# Reading a nanobody interface on a Clostridium membrane protein

A histidine sits partway along a helix in this Clostridium membrane protein, just after a run of acidic residues and about a turn before a leucine. Its ring can donate a hydrogen bond, accept one or lie against a nonpolar side chain, which gives a binder several ways to meet it.

The target, possibly a single domain of the full protein: MNQDEFLKILEKGLQGFSTDEKREILYDYEEHFCLGKENGKTTNEIIEELGNPLDIAKHYKSNRIAAINENPKNNYRENANSQNLNNNYIMI

The starting binder, a nanobody of 125 residues: QVQLQESGGGTVQPGGSLKLSCSAAPEIVGSIGMMGWFRQAPGQEREFVAGILWDKGSTYYADSVKGRFTISRDNAMNAVYLQMNSVKAEDTAVYYCAASGVSRETIRPEKYAYWGQGTQVTVSS

A model of the two together, with the target as the first chain:
């Protein structure tokens, strides 16, 4: 498996994410490959360290609520009031 | 309350060594993707120093510290350590322990969910 195949499989595993969310996740992995190569690692070594791209996609799906909380400035709070940043769970 | 706790900062002579430690609170450990260190000198942006993929233990370094700094992990203590060797004046900065949340593999500081308060490292002749 090469880098392009890894990223394609990861992207397909992110079904249900918006285009912008997918771009942000894929960009992080593109930068990680770049950093790994600068650290003298081969593409195969980097992929072995990252693991199966479908498992990575499952990670993001399982943590979808946590990912929303990491971006609390999104419009979810504008509908609520001055309460707390966790109102994103309740679809404020 | 404190989710990441740094220690080990201080003053060191050029060419010397210093070890930084950071422990993660148990409640965030299951959410950590990548954990490591950023640094910020006055008037500069925070920059990635070194990081470790929590589940695999793989290490990554910025070019400016490669060969001089070593990051390590202690899973039993939920901790990471930064061994700083052959330090230079340009290593003077506030060092922040940081952990990514959902963004497993990232070196972008805006993707890190958890931050320590920072520890000063000063390299002075």
């Amino acid at each position: 498996m090469n880098q392009d195949e890894f990223l394609k499989i990861l992207e397909k595993g992110l079904q249900g994410f918006s285009t912008d969310e997918k771009r942000e996740i894929l960009y992080d992995y593109e930068e990680h490959f770049c950093l790994g190569k600068e650290n003298g690692k081969t593409t195969n070594e980097i992929i072995e360290e990252l693991g199966n791209p479908l498992d990575i996609a499952k990670h993001y799906k399982s943590n979808r609520i946590a990912a929303i909380n990491e971006n609390p400035k999104n419009n979810y709070r504008e509908n609520a009031n001055s309460q707390n940043l966790n109102n994103n769970y309740i679809m404020i | 309350q404190v989710q990441l706790q740094e220690s080990g900062g201080g003053t060191v002579q050029p060419g010397g060594s210093l070890k930084l430690s950071c422990s993660a609170a148990p409640e965030i450990v299951g959410s950590i993707g990548m954990m490591g260190w950023f640094r910020q000198a006055p008037g500069q942006e925070r920059e990635f120093v070194a990081g470790i993929l929590w589940d695999k233990g793989s290490t990554y370094y910025a070019d400016s510290v490669k060969g001089r700094f070593t990051i390590s992990r202690d899973n039993a203590m939920n901790a990471v350590y930064l061994q700083m060797n052959s330090v230079k004046a340009e290593d003077t900065a506030v060092y922040y322990c940081a952990a990514s949340g959902v963004s497993r593999e990232t070196i972008r500081p805006e993707k890190y969910a958890y931050w320590g308060q920072g520890t000063q490292v000063t390299v002075s002749s």

All structures and binding outcomes here were computed, and none was measured at the bench. A script made each variant from the best design so far, called the reference. Residues are numbered sequentially along each chain, not by an antibody scheme.

## 1. Thr59→Tyr

The binder was modified through Thr59→Tyr, and its predicted affinity held about steady. The starting design could not be placed reliably on the target, and an aromatic ring in CDR2, the second of the nanobody's binding loops, left the placement uncertain. The start remained the reference.

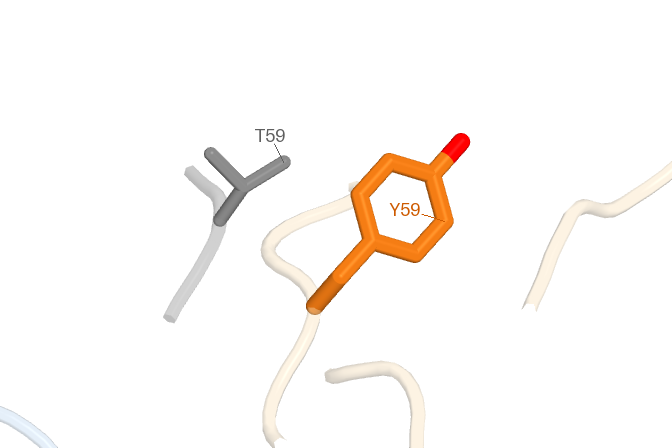
Thr59→Tyr, with the old side chain gray and the new one orange; target residues, blue in close-ups, are too distant to appear here. Dashes in these pictures mark polar contacts in a single prediction; the text counts only contacts that most of the models share.

## 2. Gly101→Phe

With Gly101→Phe in CDR3, predicted binding moved sharply upward. The nanobody now had a credible pose, in which the backbone of Phe101 hydrogen-bonded to target His59 and the residue rested against target Ala66.

Replacing glycine both restricts a loop's flexibility and adds surface. Either might have helped the binder settle, though without an earlier pose the cause was unclear. This variant became the reference.

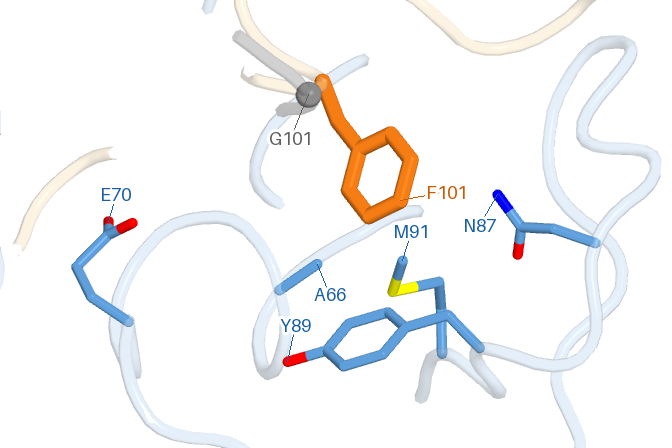
Gly101→Phe with target Ala66, Glu70, Asn87, Tyr89 and Met91.

## 3. Glu105→Leu

Relative to the reference, Glu105→Leu made the nanobody a better predicted binder. This CDR3 position kept its backbone hydrogen bond to target His32, but where the glutamate had leaned on target Leu35, the leucine lay against the histidine. The pose shifted, bringing binder framework residue Phe48 onto Leu35.

A nonpolar side chain plausibly suited this patch, and removing a negative charge may have helped near so acidic a helix. Leu105 was carried forward.

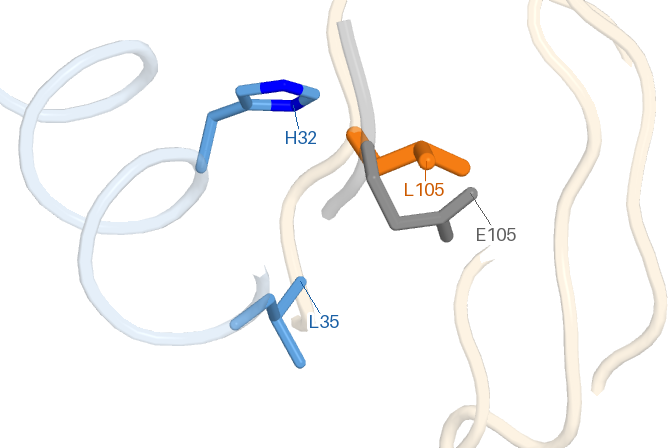
Glu105→Leu beside target His32 and Leu35.

## 4. Tyr60→Thr

The change modelled here was Tyr60→Thr in CDR2, and it appeared to impair binding. The binder's tyrosine had hydrogen-bonded to target His32 and Glu49 while nestling against His32, Leu35, Gly36 and Lys41. Threonine only grazed target Leu35 and Asn39, probably being too short to span the same surface.

As the binder moved, its Ser58 and Thr59 found new hydrogen bonds, but its Phe48, Leu53 and Lys56 lost contacts. The change was dropped.

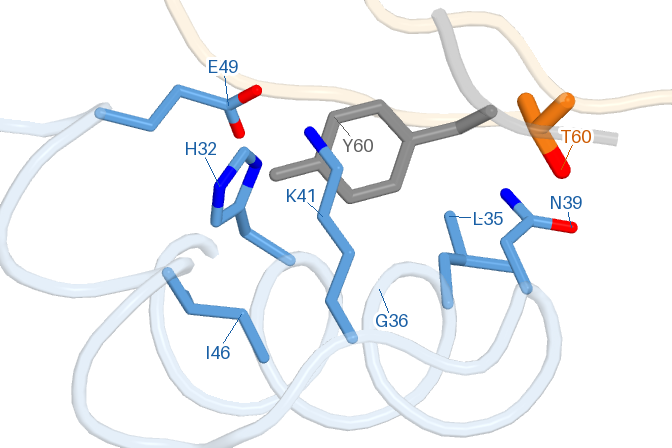
Tyr60→Thr among target residues including His32, Leu35, Asn39 and Glu49.

## 5. Phe101→Gly

Relative to the reference, Phe101→Gly did not appreciably alter the predicted association. The hydrogen bond to target His59 survived, since it came from the backbone and needed no side chain.

This reversal suggests that, with Leu105 present, the pose no longer depended on the phenylalanine. A change can matter greatly in one background and little in another. The reference kept Phe101.

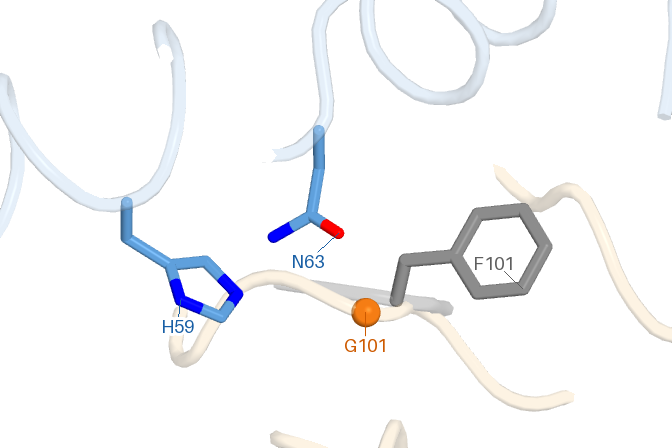
Phe101→Gly near target His59 and Asn63.

## 6. Val102→Trp

Val102→Trp modified CDR3, and computed affinity stayed about level. Valine had touched the target's own Tyr60, and the larger tryptophan reached target His59 and Asn63 as well.

Elsewhere, binder Lys56 and Phe101 lost hydrogen bonds, and Leu105 stopped packing against target His32. The added surface may simply have been offset by those losses. Valine stayed.

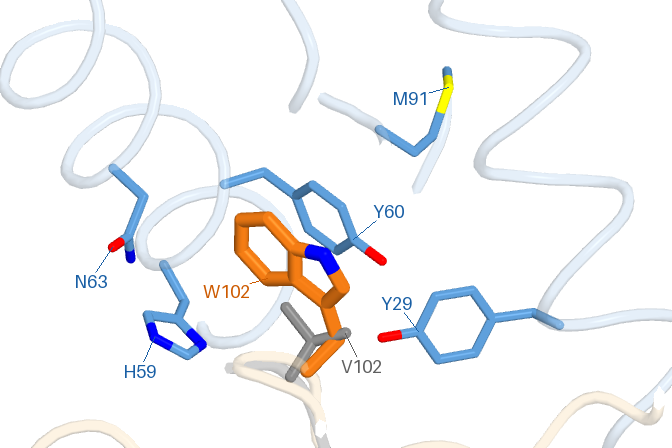
Val102→Trp with target residues including His59, Tyr60 and Asn63.

## 7. Ile107→Val

For Ile107→Val, predicted binding showed no clear movement either way. The pose shifted, and this CDR3 residue gave up its backbone hydrogen bond to target Glu31, only brushing Glu31 and Leu35. Neither that bond nor isoleucine's extra carbon seemed essential, and the reference stood.

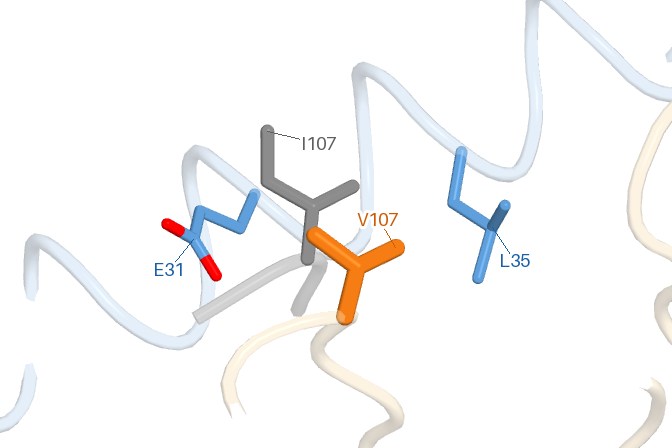
Ile107→Val beside target Glu31 and Leu35.

## 8. Leu53→Tyr

Compared with the reference, Leu53→Tyr made the nanobody a far poorer predicted binder. The CDR2 leucine had fitted against target His32 and Glu49, whereas tyrosine stayed in contact only with Glu49.

A long, flat ring may have been unable to fit beside the histidine as the branched leucine did, although that loss hardly explains the size of the drop. Leu53 was retained.

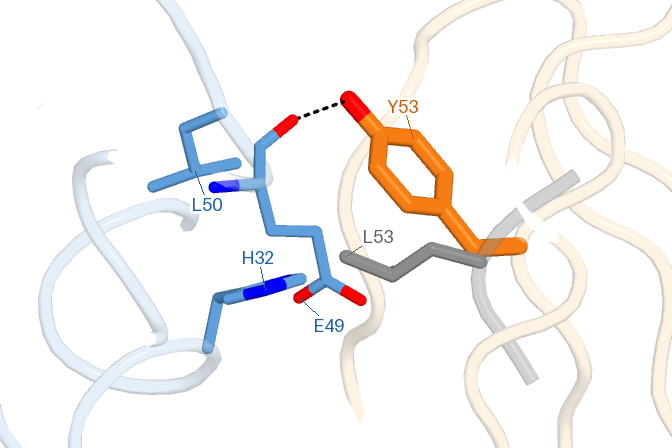
Leu53→Tyr with target His32, Glu49 and Leu50.

## 9. Tyr60→Val

When Tyr60→Val was modelled, binding appeared to suffer. Valine preserved a nonpolar contact with target Leu35 but had no polar group to replace the tyrosine's hydrogen bonds to His32 and Glu49.

The binder shifted much as it had with threonine: its Ser58 bonded to target Lys41, while its Phe48, Leu53 and Lys56 lost contacts. A small hydrophobic group was apparently not enough here, and the variant was set aside.

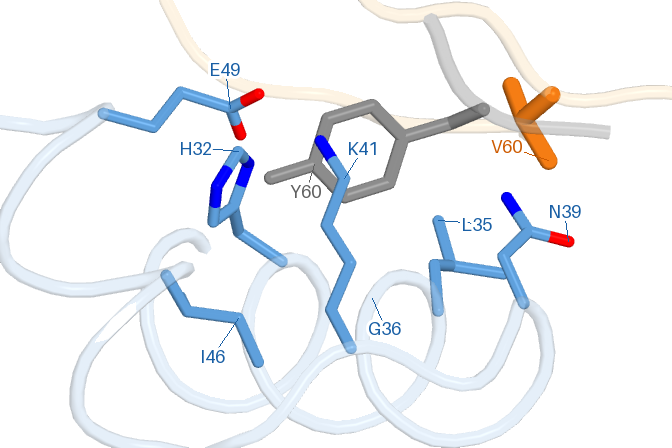
Tyr60→Val among target residues including His32, Leu35, Lys41 and Glu49.

## 10. Ser58→His and Tyr60→Asp

Together, Ser58→His and Tyr60→Asp greatly weakened the predicted association. Both original CDR2 residues had hydrogen-bonded to target Glu49, and the variant had no dependable pose at all.

Aspartate would put a negative charge near that glutamate, and histidine might crowd the space serine had occupied. Their separate effects could not be determined, and neither was kept.

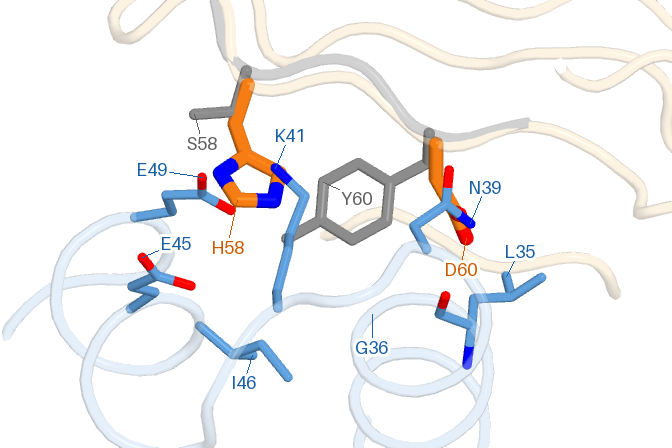
Ser58→His and Tyr60→Asp laid onto the earlier design's pose, near target residues including Lys41, Glu45 and Glu49.

## 11. Tyr60→Trp

The binder was altered through Tyr60→Trp, and its predicted affinity fell steeply. Tryptophan lay against target His32, Asn39 and Lys41, but reproduced neither the tyrosine's hydrogen bonding nor its contact with Leu35. The pose moved, again costing contacts at binder Phe48, Leu53 and Lys56.

Aromatic character alone seemed insufficient, perhaps because the broader ring put its polar group out of reach of a partner. Tyrosine stayed.

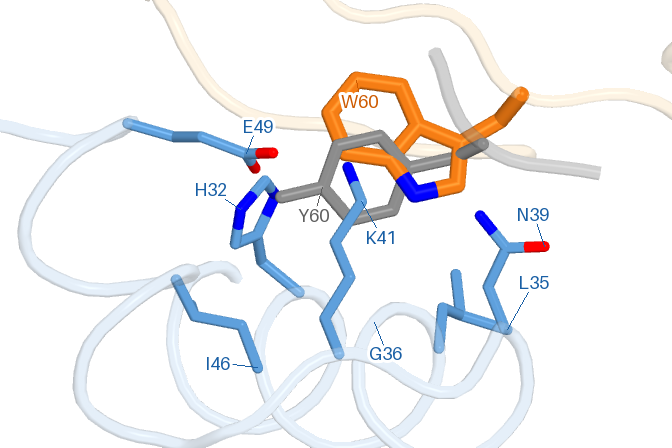
Tyr60→Trp among target residues including His32, Asn39, Lys41 and Glu49.

## 12. Thr106→Trp

Thr106→Trp sent predicted binding sharply downward. The CDR3 threonine had hydrogen-bonded to target Glu31, whereas tryptophan bonded to and rested on Asp28, a helical turn away.

In the shifted pose, binder Arg104 gained a hydrogen bond to target Tyr60, but binder Val102 lost its packing there, and Lys56 and Phe101 lost hydrogen bonds. Making room for the large ring probably disturbed the wider interface. The change was discarded.

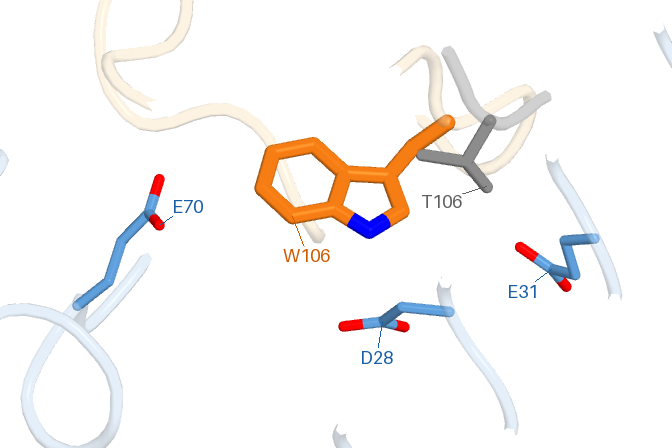
Thr106→Trp with target Asp28, Glu31 and Glu70, the old binder laid onto the new pose.

## 13. Val102→Tyr and Ile107→Pro

Relative to the reference, Val102→Tyr with Ile107→Pro made the nanobody a better predicted binder. Tyrosine extended valine's contact with target Tyr60 to His59 and Asn63. Proline sat against target Glu31 in place of isoleucine's backbone hydrogen bond, and binder Phe101 lost its bond to His59.

Broader packing and a stiffer CDR3 are both plausible contributions, but neither change was tested alone. The pair went into the new reference.

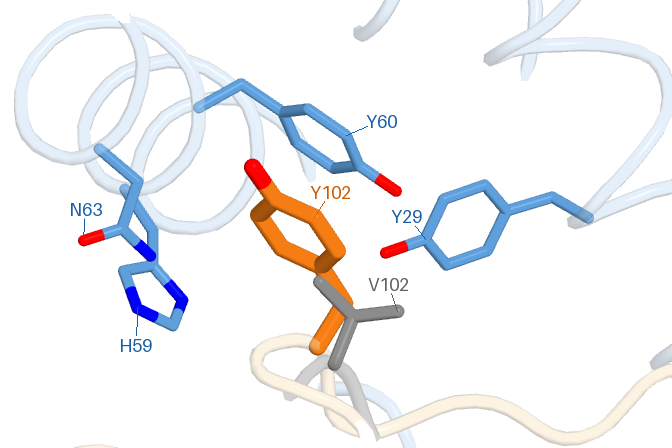
Val102→Tyr with target Tyr29, His59, Tyr60 and Asn63.

## 14. Ser58→Asn and Tyr102→Lys

This variant combined Ser58→Asn with Tyr102→Lys, and modelled binding appeared to weaken. Asparagine preserved serine's hydrogen bond and packing with target Glu49. Lysine still touched target Tyr60 and reached Glu70, but let go of His59 and Asn63.

The visible differences lay at position 102, yet a subtler cost from the larger residue at 58 could not be excluded. The reference was unchanged.

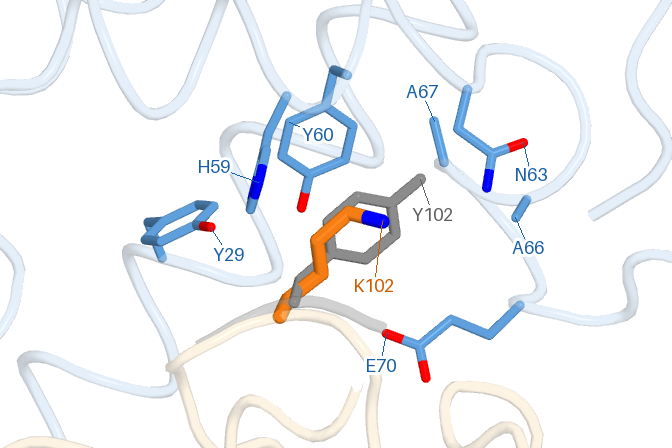
Tyr102→Lys with target residues including His59, Tyr60, Asn63 and Glu70.

## 15. Tyr60→His and Lys111→Tyr

Against the reference, Tyr60→His with Lys111→Tyr severely weakened the computed association. The binder could no longer be positioned with any certainty.

Histidine is shorter than tyrosine and may have failed to bridge target His32 and Glu49. Meanwhile, CDR3 lost the charge with which Lys111 had formed salt bridges to target Glu24 and Asp28. Either or both could have been responsible, and neither was carried forward.

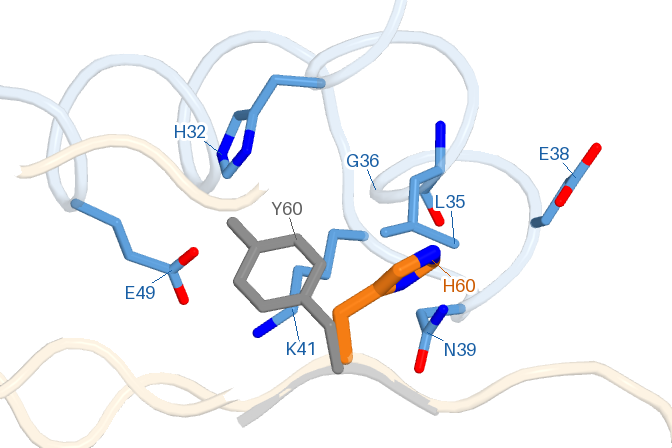
Tyr60→His laid onto the earlier design's pose, near target residues including His32, Leu35 and Glu49.

## 16. Tyr102→Asn

The binder was modified through Tyr102→Asn, and its expected affinity held roughly steady. Asparagine touched target Tyr60 but not His59 or Asn63, while a shift in pose restored the backbone bond from binder Phe101 to His59.

That bond may have compensated for the smaller surface. In any case, a ring at 102 did not appear necessary in this background. Tyr102 remained in the reference.

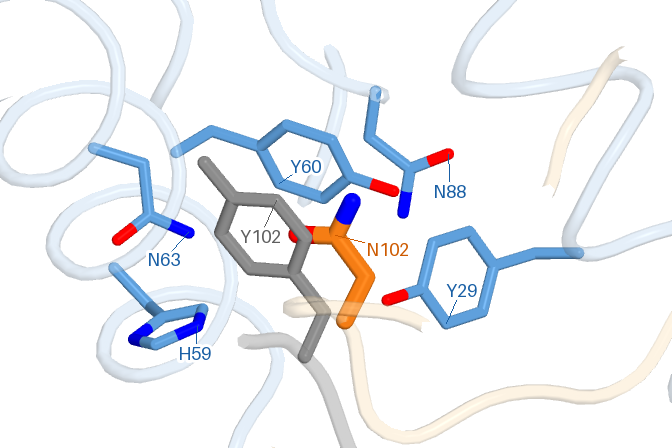
Tyr102→Asn with target residues including His59, Tyr60 and Asn63.

## 17. Tyr60→Arg

With Tyr60→Arg, predicted binding went neither clearly up nor down. Arginine gave up the hydrogen bonds to target His32 and Glu49, stayed against Leu35 and formed a salt bridge with Glu31. The pose shifted, and binder Lys56 came to rest on target Glu49.

Binder Phe48, Leu53 and Lys56 lost the same contacts as with threonine, valine and tryptophan, so those losses alone did not dictate the outcome. Arginine's long, charged side chain probably compensated by finding another polar partner. The reference kept tyrosine.

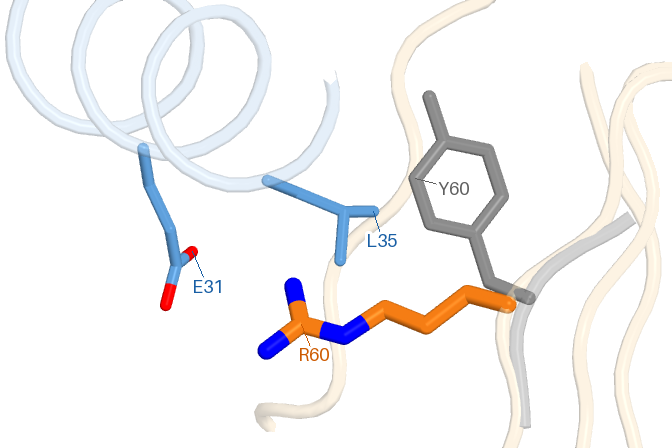
Tyr60→Arg with target Glu31 and Leu35, the old binder laid onto the new pose.

## 18. Lys111→Pro

Relative to the reference, Lys111→Pro left the nanobody a roughly equivalent predicted binder. The salt bridges to target Glu24 and Asp28 disappeared, and proline lay against Asp28 and Asn86. Binder Lys56 gained contact with target Glu49, while Leu105 parted from target Leu35.

The lysine may have been dispensable because binder Arg104 and Arg108 also served this acidic patch. The change was not adopted.

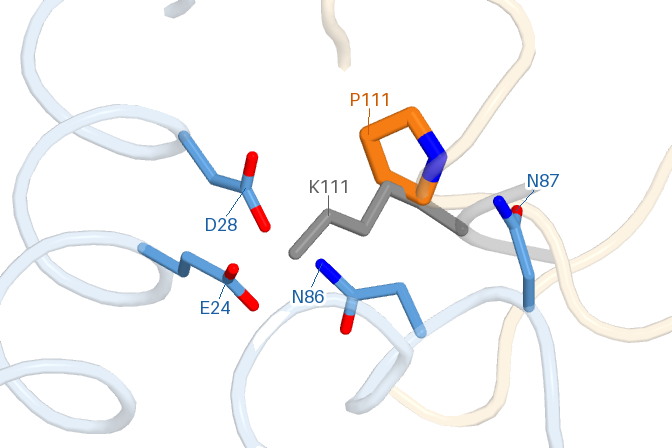
Lys111→Pro with target Glu24, Asp28, Asn86 and Asn87.

## 19. Pro107→Arg

The change modelled was Pro107→Arg, and it appeared to leave binding largely unaffected. Arginine made a backbone hydrogen bond to target Glu31, lay along Leu35 and formed a salt bridge with Glu38.

Binder Lys56 and Thr106 gained packing on target Glu49 and Asp28, respectively. However, binder Leu105 lost its packing on Leu35, as did Thr106 and Arg108 on Glu31. The gains and losses seemed to cancel, and proline stayed.

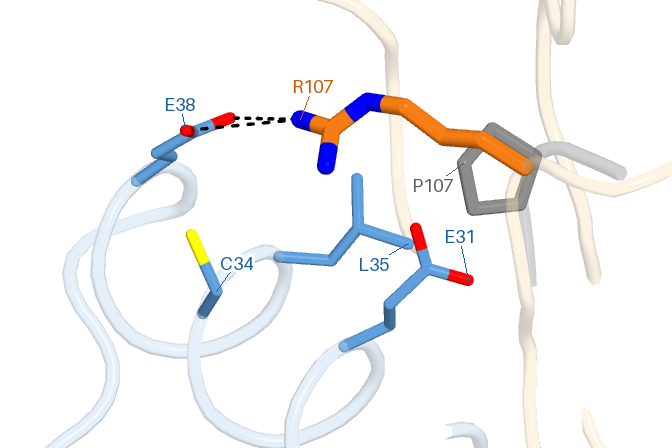
Pro107→Arg with target Glu31, Cys34, Leu35 and Glu38.

## What this target wants from a binder

The best design was variant 13, carrying Gly101→Phe, Val102→Tyr, Glu105→Leu and Ile107→Pro, all in CDR3. Its interface was confidently modelled, and its predicted binding was far better than that of the start.

Its sequence: QVQLQESGGGTVQPGGSLKLSCSAAPEIVGSIGMMGWFRQAPGQEREFVAGILWDKGSTYYADSVKGRFTISRDNAMNAVYLQMNSVKAEDTAVYYCAASFYSRLTPRPEKYAYWGQGTQVTVSS

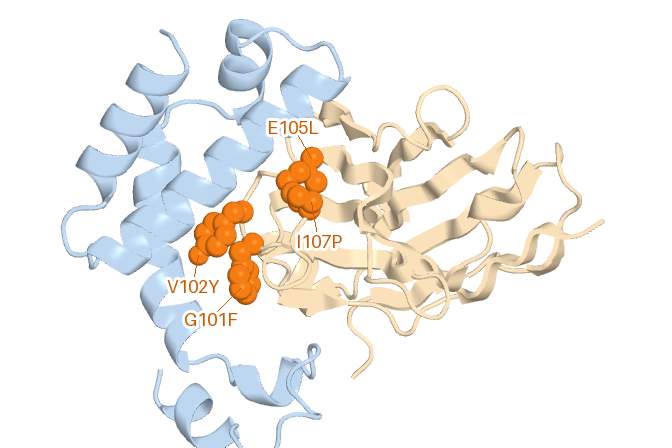
The whole final complex, with the target pale blue, the binder pale orange and the side chains that differ from the start as orange spheres.

The predictions favored a binder that surrounded target His32 and Leu35 with well-fitting, largely nonpolar side chains, supplied by Phe48, Leu53, Tyr60 and Leu105. Binder position 60 seemed to need both reach and a polar partner. Tyrosine met that need through target His32 and Glu49, and arginine did about as well through Glu31. Small hydroxyl-bearing residues sat alongside, with binder Ser58 bonding to Glu49 and Thr106 to Glu31.

Opposite the target's acidic Glu24, Asp28 and Glu31, the favored design presented Arg104, Arg108 and Lys111, though the arginines were never varied and the lysine was replaceable. Binder positions 101, 102 and 107 took part in the gains, yet each accepted a very different side chain once the pose was established.

The predictions argued against glutamate at binder position 105, bulky rings at 53 or 106, and short side chains or tryptophan at 60. They favored a snug fit around the target's histidine, with polar groups placed to reach the acids on either side.